Refining a nanobody against the ribonuclease P protein component

The nanobody in this study covers a patch of the ribonuclease P protein component from Actinomycetes where helices meet neighboring loops. The surface mixes nonpolar side chains with polar and charged groups. All structures and outcomes described here come from computation, and none has been measured in an experiment.

Target sequence: MLSSPHRLRSGGDIRATTRRGRRAGSRTVLAHARLGVRGPAEPTRVAFVVGRQVGNAVTRNQVKRRLRAQMRPRLTSVPGGSDLVLRALPAAATASSPTLSSDLDRVLGRLAPAPERSGR

Starting nanobody sequence: AVQLQASGGGFVQPGGSLRLSCAASGFSISYYPMGWFRQAPGKEREFVSAIKWNDDNTYYADSVKGRFTISRDNSKNTVYLQMNSLRAEDTATYYCARPRIGSPYSIRDEKGYDVWGQGTQVTVSS

Each variant is built from the best design so far and compared with it. Substitutions are always in the nanobody, whose binding loops are called CDR1, CDR2 and CDR3.

The first variant changes proline 104 to glycine in CDR3, where the proline rests against the target's Arg74. The substitution is predicted to be very harmful, and no reliable binding arrangement emerges. Proline restrains a backbone while glycine frees it, so the loop may lose both a contact and its shape.

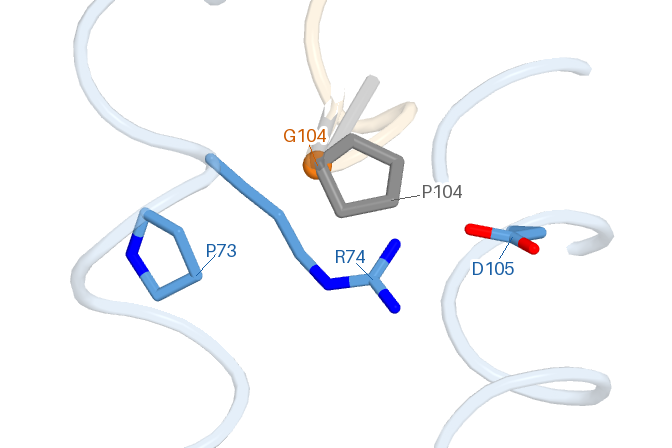
Proline 104 to glycine is overlaid on the earlier pose, with the old side chain in gray, the new residue in orange and target residues Pro73, Arg74 and Asp105 in blue. The close-ups each come from a single predicted structure, whose polar contacts are dashed; the text follows the consensus of the predictions, so the two can differ.

Arg100 in CDR3 forms a salt bridge with the target's Asp105. Changing arginine 100 to phenylalanine makes predicted affinity decrease sharply and leaves the nanobody's placement uncertain. A likely reason is that a neutral ring makes a poor partner for a negatively charged aspartate.

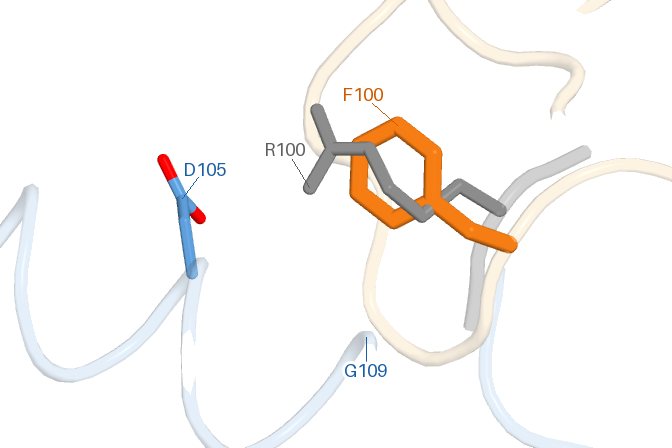
Arginine 100 to phenylalanine is shown with target residues Asp105 and Gly109.

Next comes glycine 102 to tryptophan, at a CDR3 position whose backbone hydrogen bonds to the target's Arg74 and Ser77. This variant comes out far behind in the prediction, without a dependable pose. Where a backbone approaches the target so closely, there is probably no room for a bulky side chain.

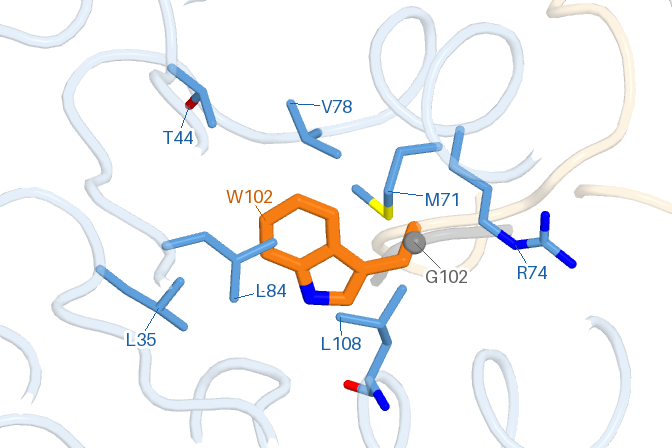
Glycine 102 to tryptophan appears among target residues including Met71, Arg74, Val78 and Leu108.

A CDR1 variant combines tyrosine 32 to leucine with proline 33 to leucine. The tyrosine lies against the target's Pro79, and the proline grazes its Thr76. Together the substitutions are predicted to destabilize the complex greatly, and their contacts cannot be assigned. Losing the aromatic ring, the proline's rigidity or both could be responsible.

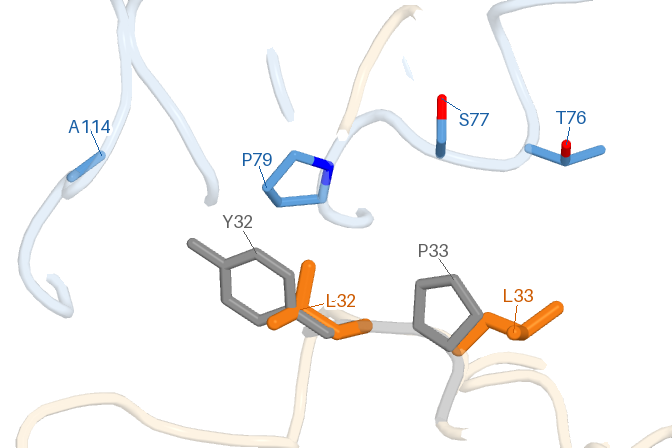
Tyrosine 32 to leucine and proline 33 to leucine are overlaid on the earlier pose near target residues Thr76, Ser77 and Pro79.

Changing arginine 100 to tyrosine replaces the salt bridge partner of the target's Asp105 with a ring that can donate a hydrogen bond. The result is far inferior by the score and has no well-defined pose. A hydroxyl apparently cannot stand in for arginine's charge or flexible reach.

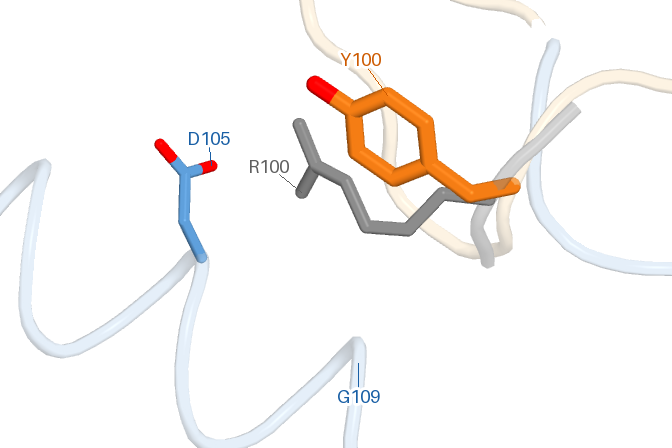
Arginine 100 to tyrosine is drawn beside target residues Asp105 and Gly109.

Tyrosine 32 to valine puts a short, branched side chain in place of the ring that meets the target's Pro79. Predicted affinity decreases steeply, and the binding geometry is unresolved. Made alone, this substitution suggests that the tyrosine itself matters, perhaps for its broad packing surface.

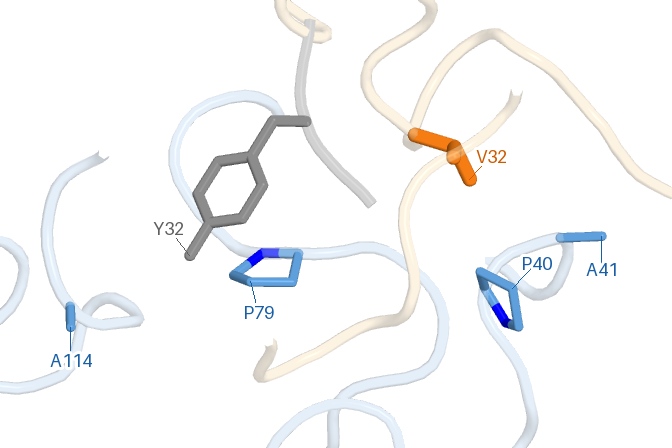
Tyrosine 32 to valine is shown with target residues Pro40, Ala41, Pro79 and Ala114.

In CDR3, Ser103 uses its backbone to hydrogen bond with the target's Ser77. Changing serine 103 to isoleucine is predicted to be strongly harmful, with no trustworthy model of the complex. Isoleucine has the same backbone atoms, but its branching may crowd the loop or alter its conformation.

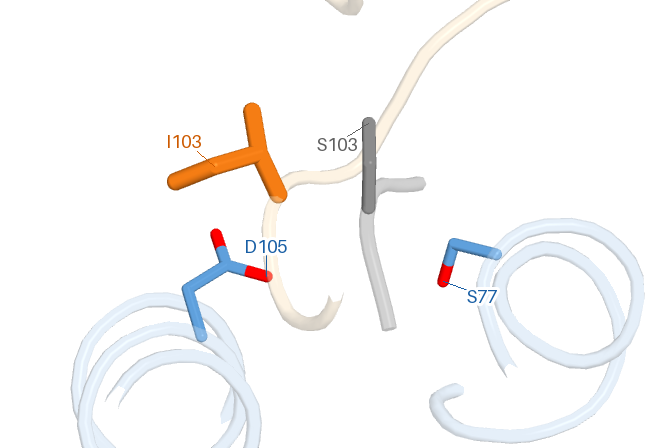
Serine 103 to isoleucine appears with target residues Ser77 and Asp105.

Another CDR3 variant pairs isoleucine 101 to valine with proline 104 to aspartate. The isoleucine contacts the target's Pro79 and Ala112, and the proline its Arg74. The pair falls far behind in the prediction and cannot be placed reliably. Any attraction between aspartate and that arginine may be outweighed by reduced nonpolar contact or a looser loop.

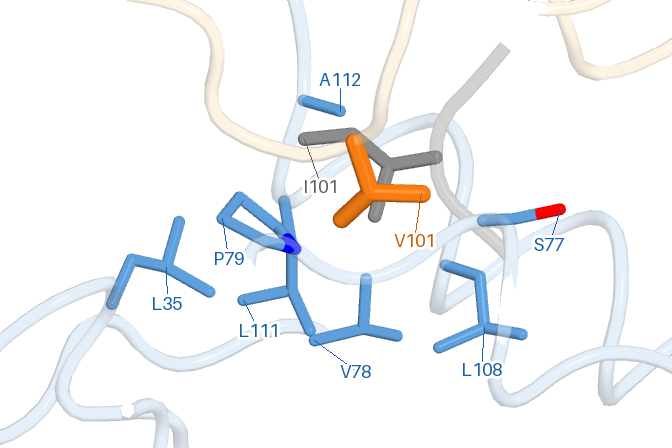
Isoleucine 101 to valine is shown among target residues including Pro79, Leu108, Leu111 and Ala112.

Tyrosine 32 to tryptophan enlarges the ring beside the target's Pro79, while asparagine 54 to aspartate adds a charge where CDR2 brushes the target's Ala41. This combination is much inferior by the score. With no credible pose, the effects of the larger ring and the new charge cannot be told apart.

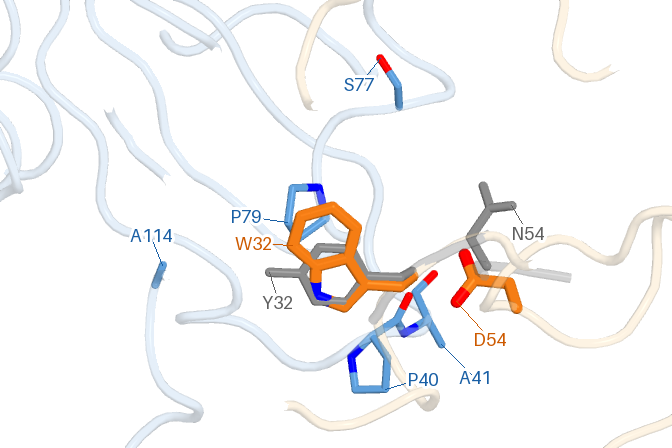
Tyrosine 32 to tryptophan and asparagine 54 to aspartate are overlaid on the earlier pose near target residues Pro40, Ala41 and Pro79.

Serine 30 to isoleucine is tested with glycine 102 to alanine. The serine, in CDR1, touches the target's Pro40, and the glycine backbone bonds to its Arg74 and Ser77. Predicted affinity decreases greatly, and no clear interface remains. Even a methyl group may be too much at position 102, although the change at position 30 could also contribute.

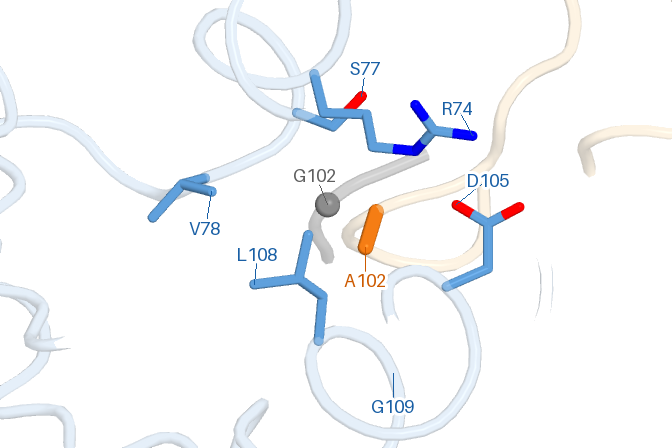
Glycine 102 to alanine is drawn with target residues including Arg74, Ser77, Val78 and Leu108.

The next variant changes tryptophan 53 to phenylalanine and isoleucine 101 to leucine. The tryptophan, in CDR2, lies on the target's Gly80, and the isoleucine on its Pro79 and Ala112. This pair comes out far ahead in the prediction and becomes the best design so far.

The nanobody shifts on the target. Phe53 now covers target residues Ser77, Val78 and Pro79, while Leu101 keeps the isoleucine's partners and also reaches the target's Leu108 and Leu111. The nanobody's Tyr31 leaves target residues Gly36 and Pro40 for Leu35, Ala112 and Pro113, and its Tyr32 parts from Pro79. A smaller ring and a differently branched side chain plausibly let the nonpolar surfaces fit more closely, but neither substitution can be credited alone.

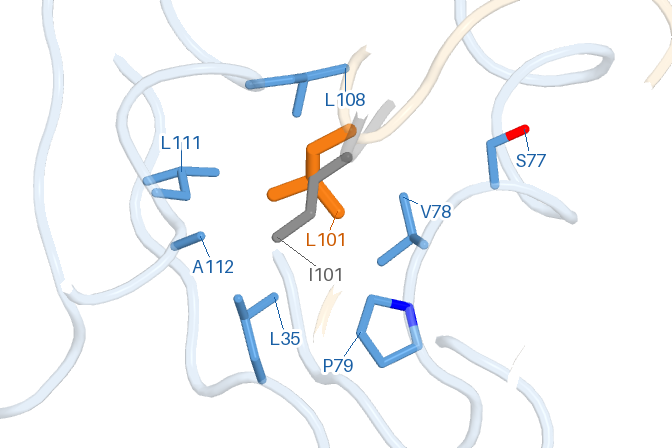
Isoleucine 101 to leucine is shown among target residues including Pro79, Leu108, Leu111 and Ala112.

In this new pose, Tyr32 contacts the target's Ala112, and Lys52 of CDR2 lies along the target's Thr76 and hydrogen bonds to it. Changing tyrosine 32 to aspartate and lysine 52 to tyrosine is predicted to destabilize the complex severely, leaving its geometry in doubt. A charge beside a nonpolar patch and the loss of lysine's hydrogen bond are both possible causes.

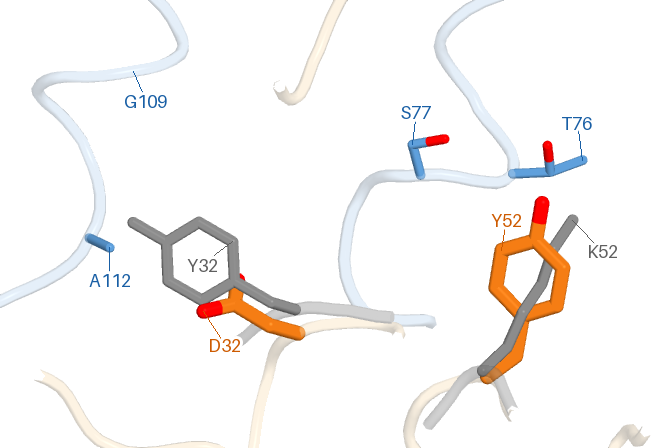
Tyrosine 32 to aspartate and lysine 52 to tyrosine are overlaid on the earlier pose near target residues Thr76, Ser77 and Ala112.

Arginine 100 to tyrosine is now tested in a design where the arginine only skims the target's Ser77 and Asp105. It is again predicted to be very harmful, with no settled pose. Such light contacts do not explain so large a loss, though longer-range charge attraction or support for the loop might.

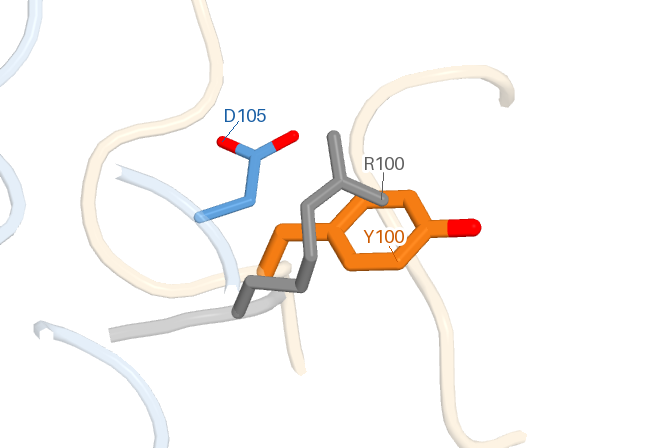
Arginine 100 to tyrosine is overlaid on the earlier pose beside target residue Asp105.

Proline 99 to leucine alters a CDR3 residue that has no consistent contact with the target. The variant is superior by the score, so Leu99 joins Phe53 and Leu101 in the best design so far. The leucine makes only glancing contact with the target's Ser77, too little to account for the gain. Removing proline's constraint may help the loop settle.

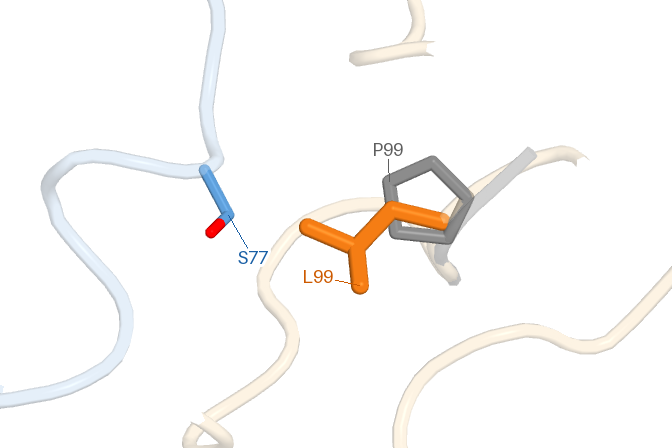
Proline 99 to leucine is shown with target residue Ser77.

Leu101 now sits against target residues Pro79, Leu111 and Ala112. With leucine 101 to asparagine, predicted affinity decreases sharply, and no convincing complex forms in the model. The side chains are similar in size, so the likely problem is a polar amide in nonpolar surroundings.

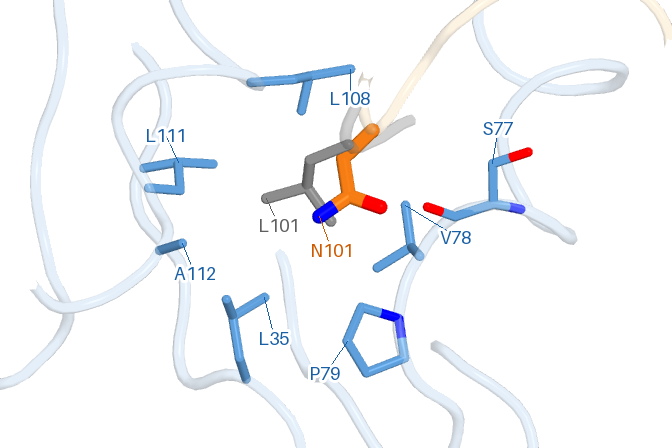
Leucine 101 to asparagine is overlaid on the earlier pose among target residues including Pro79, Leu111 and Ala112.

Leucine 101 to tyrosine changes that same contact, here together with glycine 102 to asparagine, where the backbone bonds to the target's Arg74 and Ser77. The variant comes out far behind in the prediction, and its contacts are uncertain. Both substitutions add bulk and polarity, which may overfill this closely fitted region.

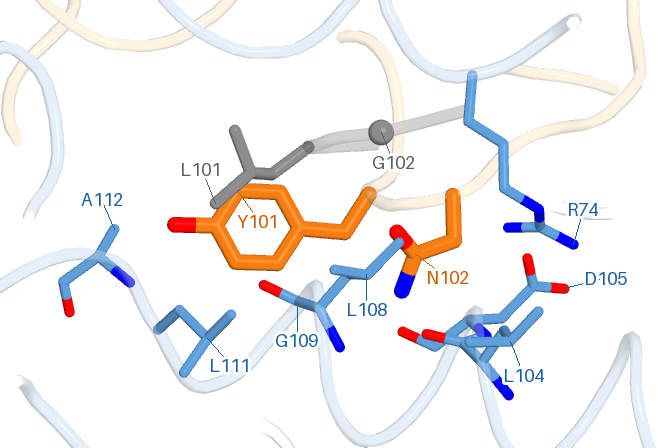
Leucine 101 to tyrosine and glycine 102 to asparagine are overlaid on the earlier pose near target residues Arg74, Leu108, Leu111 and Ala112.

Tyrosine 31 to isoleucine is combined with serine 103 to glutamate. The tyrosine meets the target's Leu35, Ala112 and Pro113, and the serine backbone bonds to its Ser77. The pair is predicted to be highly harmful and yields no reliable pose. Lost ring contacts could contribute, as could a larger, negative side chain near the target's Asp105.

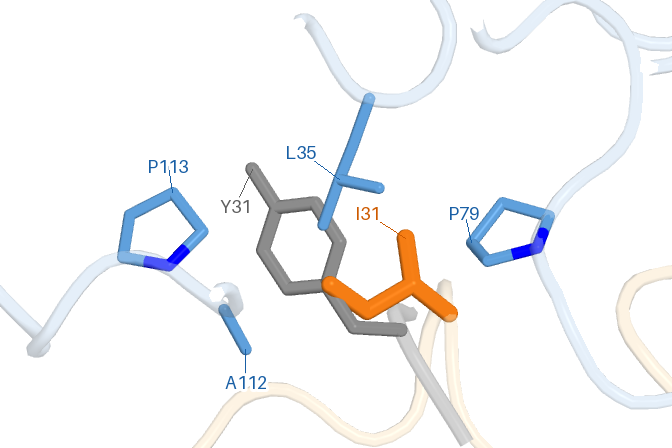
Tyrosine 31 to isoleucine is overlaid on the earlier pose with target residues Leu35, Pro79, Ala112 and Pro113.

Tyrosine 31 to isoleucine is also paired with phenylalanine 53 to tryptophan, which restores the original residue where phenylalanine covers the target's Ser77, Val78 and Pro79. This variant is inferior by the score and is not kept.

Ile31 touches the target's Pro79 and Pro113 but misses Leu35 and Ala112, and Trp53 retains only the target's Val78 and Pro79. Tyr32 and Leu101 lose their contacts with target residues Ala112 and Leu111, respectively, and the Lys52 hydrogen bond moves to the backbone of the target's Thr76. Arg100 regains its salt bridge to the target's Asp105, and Gly102 adds a hydrogen bond to the target's Ser77. These polar gains apparently do not offset the poorer packing, which cannot be traced to either substitution alone.

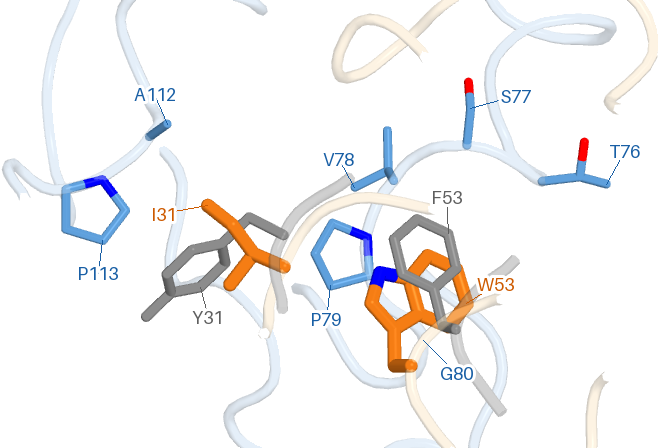
Tyrosine 31 to isoleucine and phenylalanine 53 to tryptophan appear with target residues including Val78, Pro79, Ala112 and Pro113.

The best design overall carries tryptophan 53 to phenylalanine, proline 99 to leucine and isoleucine 101 to leucine. It comes out far ahead of the starting nanobody in the prediction, and its interface is modelled with confidence.

Final nanobody sequence: AVQLQASGGGFVQPGGSLRLSCAASGFSISYYPMGWFRQAPGKEREFVSAIKFNDDNTYYADSVKGRFTISRDNSKNTVYLQMNSLRAEDTATYYCARLRLGSPYSIRDEKGYDVWGQGTQVTVSS

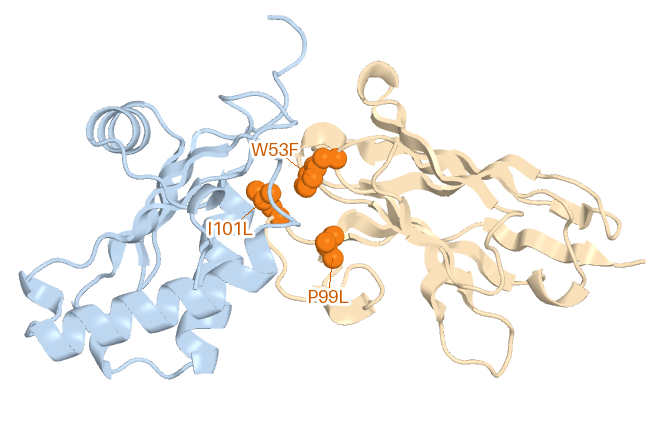
The whole final complex shows the target in pale blue and the nanobody in pale orange, with side chains that differ from the start as orange spheres.

Against this target, the predictions favor well-fitted nonpolar side chains around a close backbone contact. Leucine suits nanobody position 101, facing the target's Pro79, Leu111 and Ala112, in combination with phenylalanine at 53, over the target's Ser77 to Pro79. Tyrosines at 31 and 32 extend the packing across the target's Leu35, Ala112 and Pro113. The predictions also favor keeping the small Gly102 and Ser103 for backbone hydrogen bonds to the target's Arg74 and Ser77 region, and the rigid Pro104 against its Pro73 and Arg74. Arginine at 100 suits the target's Asp105, lysine at 52 supplies a hydrogen bond to its Thr76, and leucine is preferred to proline at 99, probably for an indirect reason.

The clearest things to avoid, judging from single substitutions, are an aromatic ring at 100, a polar amide at 101, bulk at 102 or 103, glycine at 104 and a short, branched side chain at 32. Added size or extra polar contacts appear to count for less in these predictions than a shape that fits the target's nonpolar patch.